# Side-chain swaps in a minibinder for FMN dependent NADH:quinone oxidoreductase

A surface that mixes greasy side chains with the edge of a β-strand poses a double problem. A binder must cover the nonpolar groups while also giving the polar backbone hydrogen-bond partners to replace water. The site studied here, on a gammaproteobacterial FMN dependent NADH:quinone oxidoreductase, is such a surface.

Target sequence: MSKVLVLKSSILAGYSQSNQLSDYFVEQWREKHSADEITVRDLAANPIPVLDGELVGALRPSDAPLTPRQQEALALSDELITELKAHDVIVIAAPMYNFNISTQLKNYFDLVARAGVTFRYTEKGPEGLVTGNAMWSIGVKPSLSPAAVGSIKMAQRIW

Starting binder, 64 residues: SHFERQLVMRIIDFIKLLGEEVEEIEVSTNEEKAEIEKEIKGNVLITKIKTKKGKEFIILLDLN

The two are predicted to dock like this:
């Protein structure tokens, strides 16, 4: 049994081909993996706020009291991170509009990618935070196996 | 196309930022993976990313 999170991110909710695709994918997944638990998060129906200057302040350490809007965004960020970590398979249905990912999906990524929570900056760039404060070795870093590097290069050639 | 590749790479960069160690990436279209992906309607770019710890990300990019 796997836990599957499906992120629907169409800016044209209801009639988007991306929503039809994700719904069809979920239908096929249920038929082939009937024991799996599927959670659907519709980012168009339940929009995530834009990470503006006020909300960025909520995600950083501060002595100032948080506004109600900041408090809600912080709680949402925590919820999204918990949800993401709890699932084994993450399905991202991304519409091909305006040569970029949808605004809703971008807002999701911005709220989940938090310095000190999901990653930290290092001299070598950002580094993911795999475990809480119980680290076995300082500087544990994500790495790519030679097989994974080879697969990435082959995928890039297909494009 | 160039733009489609850029979109997928942005999502892959996000996955790496979460500290997930990518083990394998498979990119296909529903035409190239005929048996399974033909059940998915339309012209779709499918990117499957498996991490060392067994987490899987599936990106469904609608090319229409």
């Amino acid at each position: 049994m796997s836990k599957v999170l499906v992120l629907k991110s169409s800016i044209l909710a209801g009639y988007s081909q991306s929503n039809q695709l994700s719904d069809y994918f979920v239908e096929q997944w249920r038929e082939k993996h009937s024991a799996d638990e599927i959670t659907v998060r519709d980012l168009a129906a339940n929009p995530i706020p834009v990470l503006d200057g006020e909300l960025v302040g909520a995600l950083r350490p501060s002595d100032a009291p948080l506004t109600p809007r900041q408090q809600e965004a912080l709680a949402l960020s925590d919820e999204l991170i918990t949800e993401l970590k709890a699932h084994d398979v993450i399905v991202i249905a991304a519409p091909m509009y305006n040569f970029n990912i949808s605004t809703q999906l971008k807002n999701y990524f911005d709220l989940v990618a938090r310095a000190g929570v999901t990653f930290r900056y290092t001299e070598k760039g950002p580094e993911g935070l795999v475990t809480g404060n119980a680290m076995w070795s300082i500087g544990v870093k994500p790495s790519l196996s030679p097989a994974a590097v080879g697969s990435i290069k082959m995928a890039q050639r297909i494009w | 196309s160039h733009f489609e590749r850029q979109l997928v790479m942005r999502i892959i960069d996000f996955i790496k930022l979460l500290g997930e160690e990518v083990e394998e990436i498979e990119v296909s279209t529903n035409e190239e993976k005929a048996e399974i992906e033909k059940e998915i309607k339309g012209n779709v770019l499918i990117t499957k990313i498996k991490t060392k710890k067994g987490k899987e990300f599936i990106i469904l990019l609608d090319l229409n």

All structures here are predicted, and each swap's effect is judged from a model's rating of the interface, not from experiment. Every variant is built on the baseline, the best design so far, and its swaps carry forward only if it becomes the new baseline.

## V22I

Binder V22, in a loop, has no stable contact with the target. With isoleucine there, the variant scores level with the baseline. The binder shifts, I22 makes a backbone hydrogen bond with target S137, and binder E21 meets target W136. These added contacts bring no evident advantage.

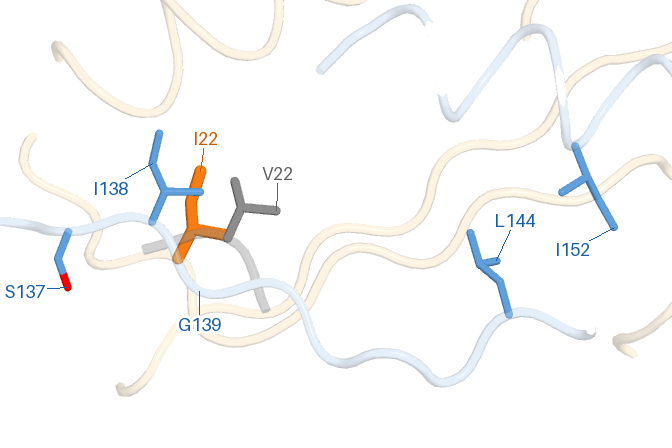
V22I near target S137 and I138, with the old side chain gray, the new one orange and target residues blue. Only one of the repeated predictions is pictured each time, with dashes for its possible hydrogen bonds; some don't hold up in repeat predictions, and the text doesn't count them.

## G54K and I59V

Both swaps fall in the binder's third strand, where G54 grazes target D88 and I59 grazes target I92. The result is a large predicted loss. The model cannot place this variant with confidence. Losing glycine's flexibility or isoleucine's bulk may disturb the strand, but the two effects cannot be separated.

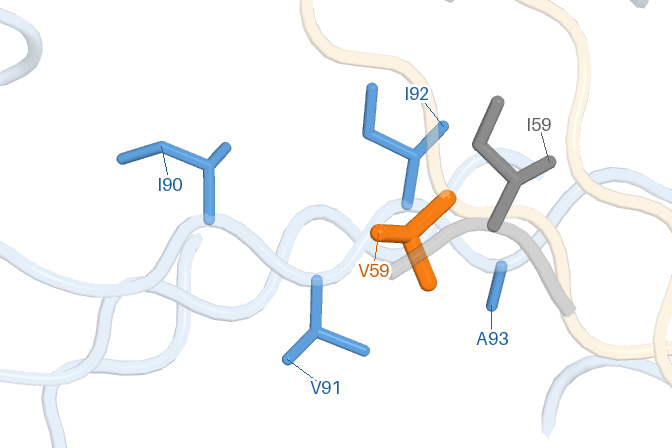
I59V, with the variant laid onto the earlier design's pose, beside target I90 to A93.

## R5Q

R5, in the binder's first helix, rests against target W159. Swapping it for glutamine leaves predicted binding about the same. Q5 finds no lasting partner, and in the shifted pose binder D62 loses its backbone bond to target M96. The arginine contact appears dispensable.

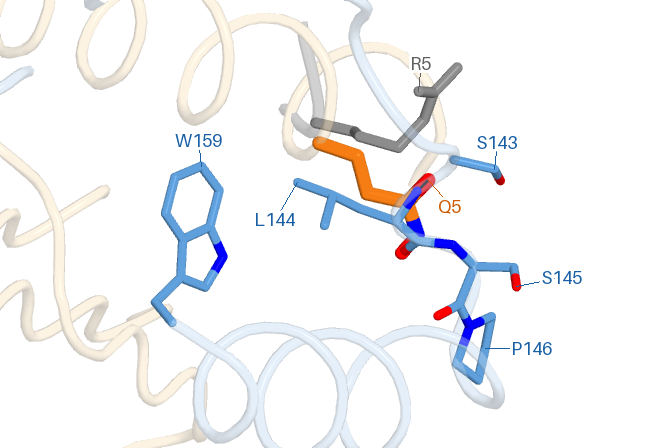
R5Q with target W159 and S143 to P146.

## I40L

I40, in the binder's second helix, lies against target L21 and Y24. The leucine variant scores above the baseline and replaces it. L40 keeps both partners and reaches target Q20, while the pose adjusts and binder L60 meets target S22. Moving the side-chain branch outward probably improves the fit against this target helix.

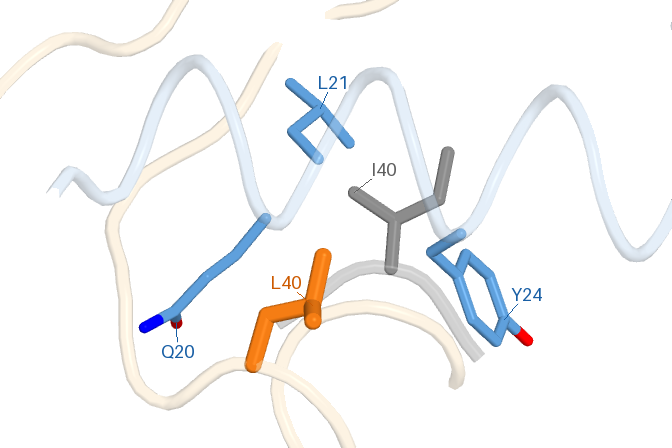
I40L beside target Q20, L21 and Y24, with the old binder laid onto the new pose.

## R10Q

Binder R10, in the first helix, hydrogen-bonds to target N100. With glutamine in its place, the design is less likely to bind, by the model. Q10 only brushes target N100 and I101, and the binder shifts, gaining target I152 but losing packing at Q17, Q20 and S22. Glutamine can donate hydrogen bonds, but may be too short to make this one.

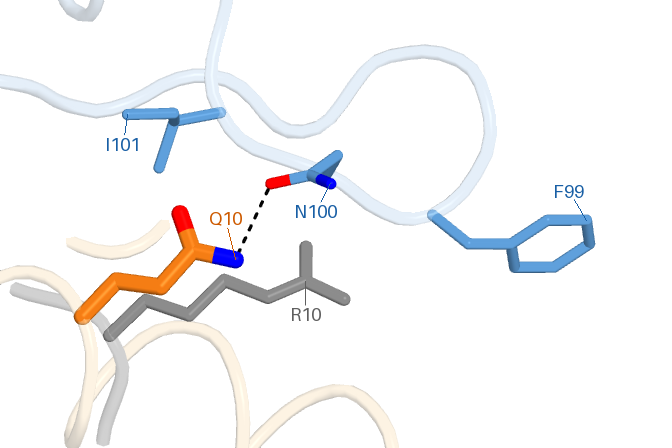
R10Q with target F99, N100 and I101.

## S28T and K55F

Binder S28 is a loop residue with no regular partner, while third-strand K55 hydrogen-bonds to the backbone of target L84 and H87. The double swap scores below the baseline. T28 stays unengaged, and F55 leans on target D88. A phenyl ring cannot replace lysine's hydrogen bonds, a plausible cause, though S28T may contribute.

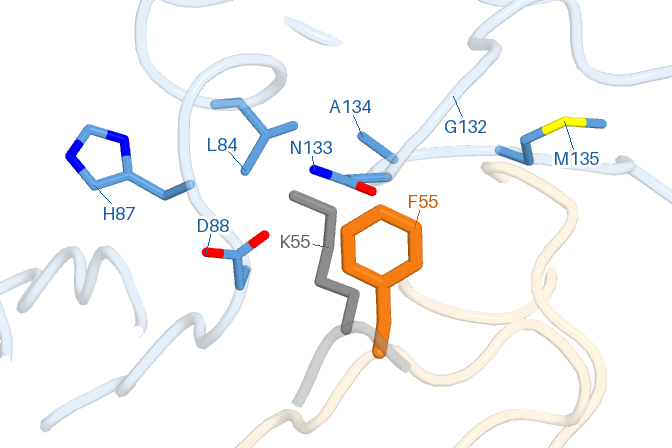
K55F near target L84, H87 and D88.

## E56S and L63M

In the binder's third strand, E56 pairs its backbone with target D88 and I90 and touches V89. Binder L63, in a loop, skims target M96. Serine and methionine at these positions give a large predicted loss. The pose moves, yet both positions keep their contacts and binder I59 gains target I92. The contacts do not explain the drop.

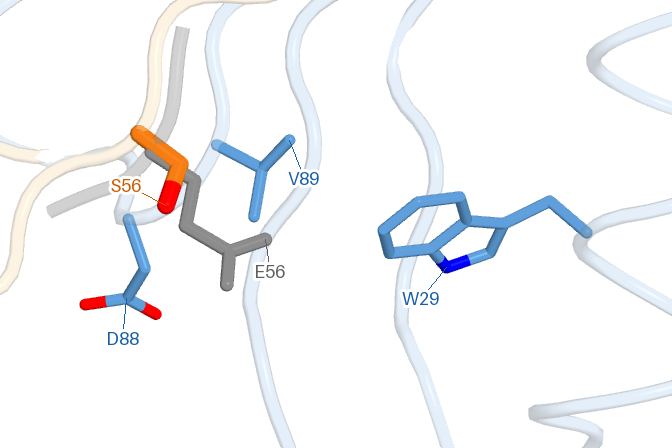
E56S with target W29, D88 and V89.

## E23M

E23, on the binder's first strand, makes no consistent target contact. Methionine there yields neither a predicted gain nor a loss. Although the pose shifts, M23 also finds no partner, so its nonpolar side chain presumably has nothing to cover.

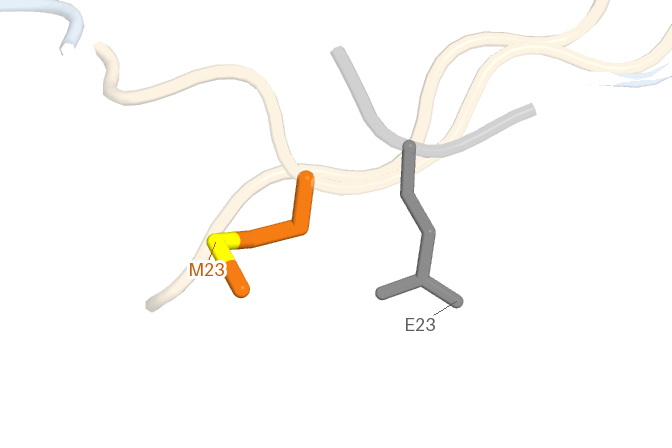
E23M, with no target residue close enough to draw.

## G42M

Binder G42 sits in the loop after the second helix, just within reach of target Q17. The methionine variant scores far above the baseline and becomes the new one. M42 now packs against Q17. As the binder resettles, its E4, V27 and I36 engage target M96, I158 and L21, respectively, while L40 releases target Q20 and D62 gives up hydrogen bonds to target S18 and M96. The long, flexible side chain likely fills space that glycine leaves empty.

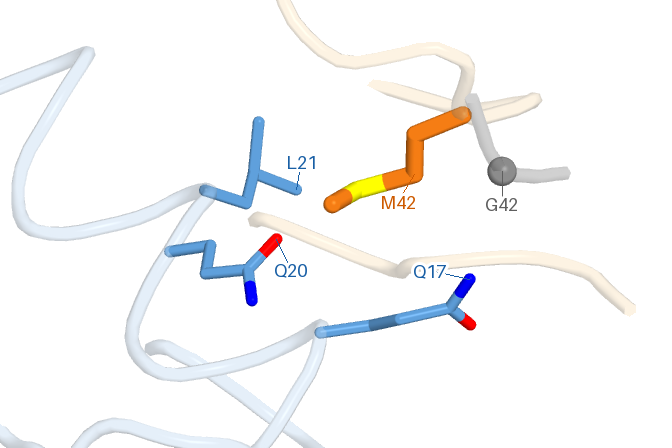
G42M with target Q17, Q20 and L21.

## I58L

Binder I58, in the third strand, nestles among target F25, W29, V89 and V91 and pairs its backbone with I90 and I92. Leucine brings a predicted loss. L58 keeps the backbone bonds but loses V89. The shifted binder makes new contacts through L17 and I46 and drops those just gained by E4, V27 and I36. Isoleucine's β-branched shape probably suits both the strand and this pocket better.

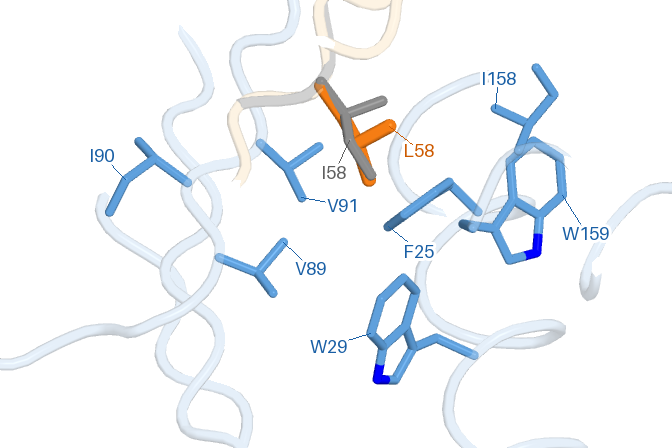
I58L among target F25, W29, V89 and V91, with the old binder laid onto the new pose.

## D62H

D62, toward the end of the binder's third strand, contacts target Q17 and S18. With histidine, the variant scores on a par with the baseline. H62 retains only Q17, suggesting that neither the negative charge nor the S18 contact is essential.

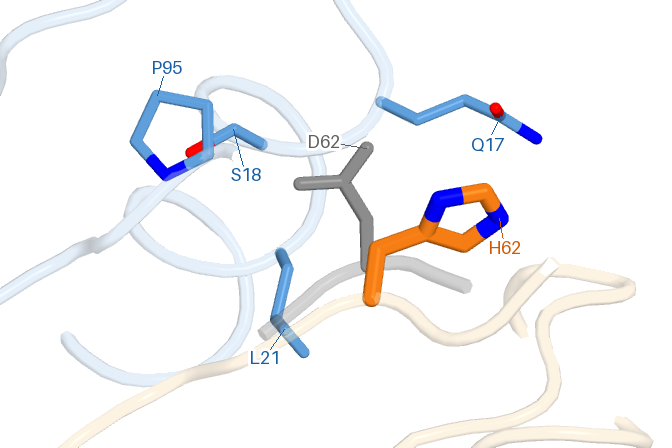
D62H near target Q17, S18 and P95.

## L7S

From the binder's first helix, L7 presses into target loop residues M96, N100 and I101. The serine variant is less likely to bind, by the model. S7 hardly reaches that loop, although binder I11 picks up target I92. A small polar side chain probably leaves too much nonpolar surface uncovered.

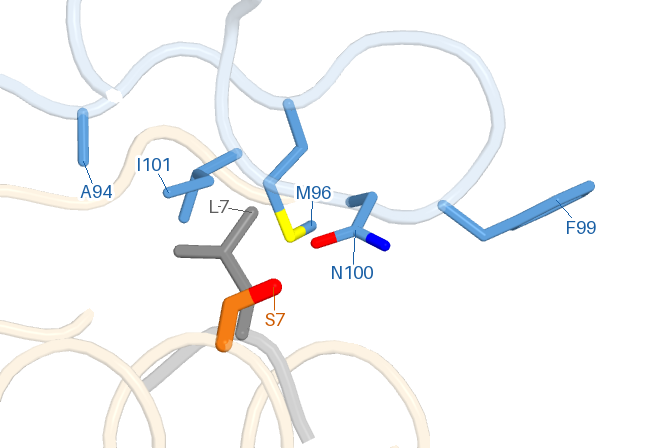
L7S with target M96, F99, N100 and I101.

## L60I

Binder L60, in the third strand, contacts target L21, S22, F25 and V91, with backbone bonds to I92 and A94. Isoleucine here scores far below the baseline. I60 keeps the bonds but loses S22. The pose shifts, adding a contact at binder L61 while binder E4, L7 and I36 part from target M96, I101 and L21, respectively. Branching close to the backbone may fit this pocket poorly and unseat both binder helices.

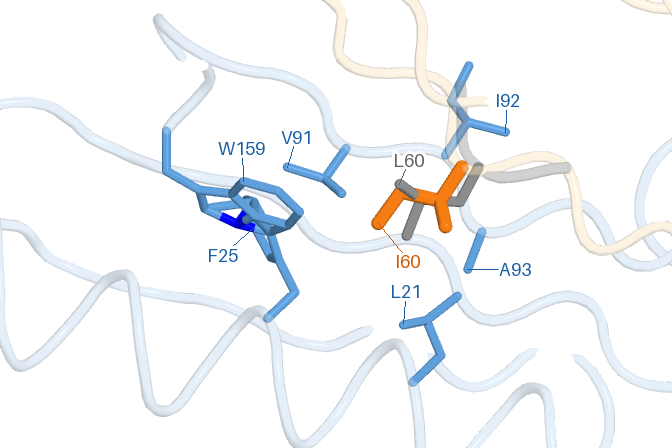
L60I among target L21, F25 and V91, with the old binder laid onto the new pose.

## I36V and L45I

Binder I36, in the second helix, touches target L21, while L45, in the second strand, has no settled partner. Together the swaps leave the prediction essentially unchanged. V36 draws back from L21, I45 reaches target W159, and the backbone of binder L17 bonds to target T118. These changes may offset one another, or each may matter little.

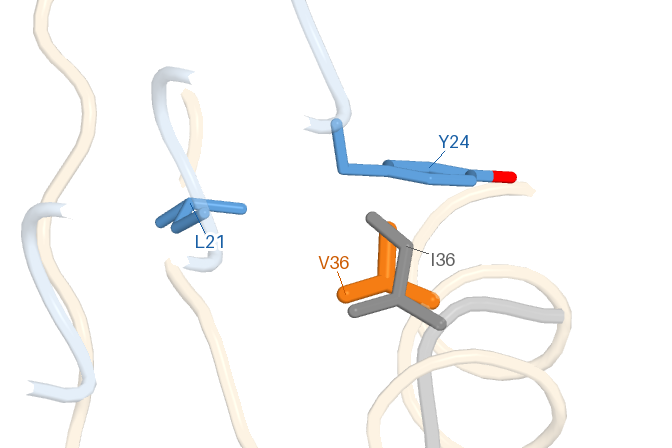
I36V beside target L21 and Y24.

## L7I and L18I

Both leucines belong to the binder's first helix, L7 against target M96, N100 and I101, and L18 against target L84 and T118. Swapping both for isoleucine gives a predicted gain, and this variant becomes the baseline. I7 keeps its partners, whereas I18 keeps only T118. Binder I11 gains target I92, V27 trades target I158 for Q156, and E4 leaves target M96. The helix may seat more snugly, but neither swap can be credited alone.

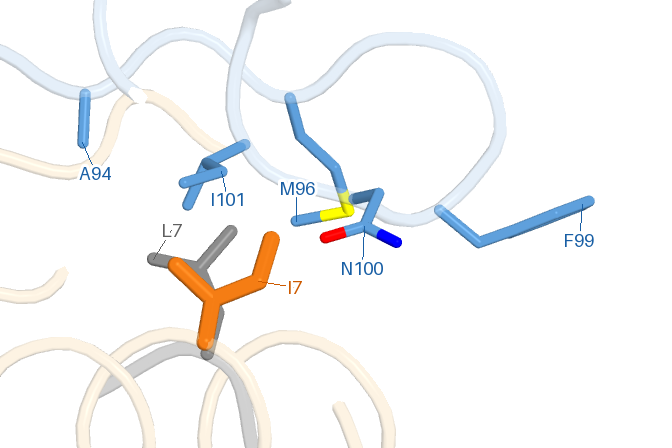
L7I with target M96, N100 and I101.

## E23Y

In this baseline, the binder's first-strand E23 lightly touches target A147. Tyrosine there scores below the baseline. Y23 settles on A147, and other contacts rearrange, with binder I36 losing target L21. Since methionine is neutral here on an earlier baseline, the rigid ring seems a likelier cause than the missing charge.

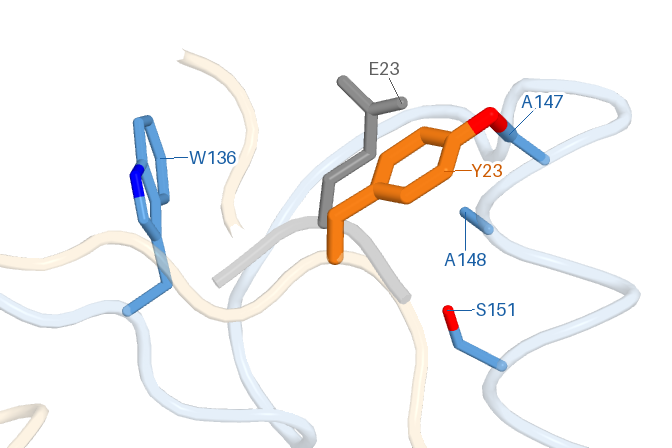
E23Y near target W136, A147 and S151.

## V27I and V44A

Binder V27, in the first strand, contacts target Q156, and V44, in the second, contacts target L21. The variant is about as likely to bind as the baseline, by the model. I27 has no stable partner, while A44 still touches L21 and binder M42 joins it there, perhaps making up for the smaller side chain.

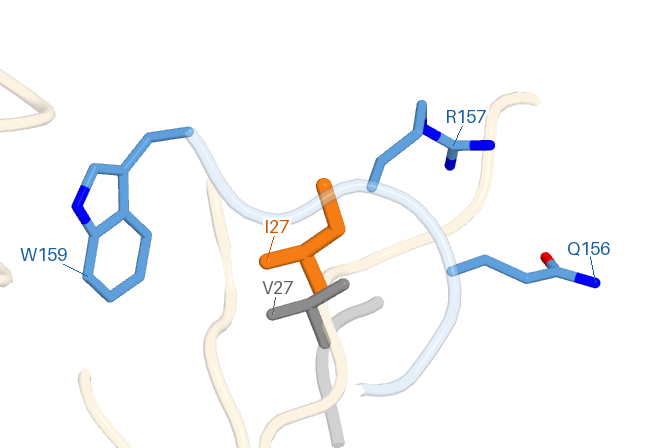
V27I with target Q156, R157 and W159.

## E39L and L40Q

These neighbours in the binder's second helix both lie against target Y24, and L40 also covers target L21. The paired swap produces a large predicted loss. L39 disengages and Q40 holds only Y24. Binder M42 moves onto L21 and Y24, but binder I11, V27 and I36 lose contacts. A polar amide probably suits this greasy patch poorly, although E39L may share the blame.

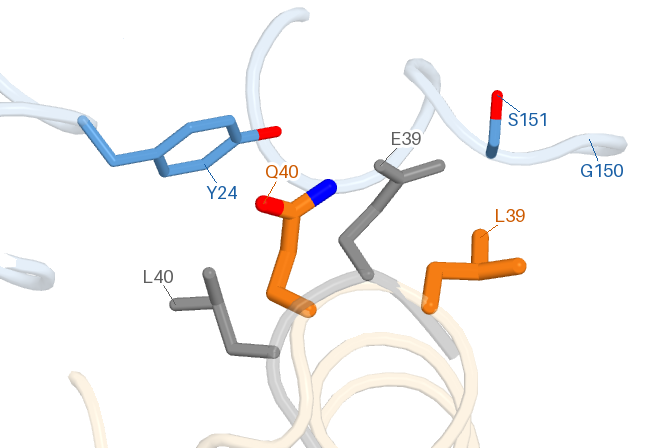
L40Q and E39L near target Y24, G150 and S151, with the old binder laid onto the new pose.

## M42G

Binder M42 rests on target Q17, and this swap restores the starting glycine to the loop. The variant scores far below the baseline. G42 scarcely reaches Q17, and despite new hydrogen bonds from binder K41 and K53, binder I7, V27 and I36 lose target I101, Q156 and L21, respectively. Together with G42M, this suggests that methionine helps hold the whole pose.

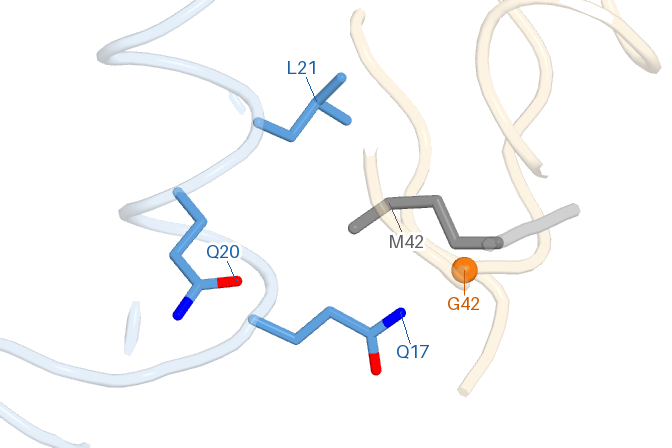
M42G with target Q17, Q20 and L21.

## The resulting design

The best design carries L7I, L18I, I40L and G42M. It scores far above the starting binder, and the model is confident in its interface.

Final sequence: SHFERQIVMRIIDFIKLIGEEVEEIEVSTNEEKAEIEKELKMNVLITKIKTKKGKEFIILLDLN

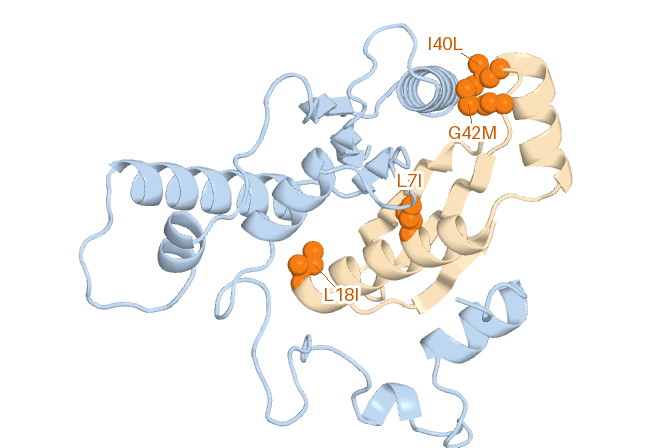
The final complex, with the target pale blue, the binder pale orange and side chains that differ from the start as orange spheres.

## What this target wants from a binder

The predictions favor a binder strand whose positions 56, 58 and 60 pair with the target backbone from D88 to A94. Side-chain shape matters along it: isoleucine is preferred at 58, against target F25, W29, V89 and V91, and leucine at 60, against target L21, S22, F25 and V91.

Facing the target helix from Q17 to Y24, the model favors leucine at binder position 40 and methionine over glycine at 42. Facing the target loop from M96 to I101, it favors a branched nonpolar residue at binder position 7 and a long hydrogen-bond donor, arginine, at 10. Binder K55 also looks worth keeping, though that evidence comes from a paired swap.

The predictions argue against exchanging leucine and isoleucine at binder positions 58 or 60, against serine at 7 or tyrosine at 23 and, less certainly, against a polar residue at 40. Positions 5, 22 and 62 tolerate the swaps tried, and an extra contact at the rim does not by itself improve predicted binding.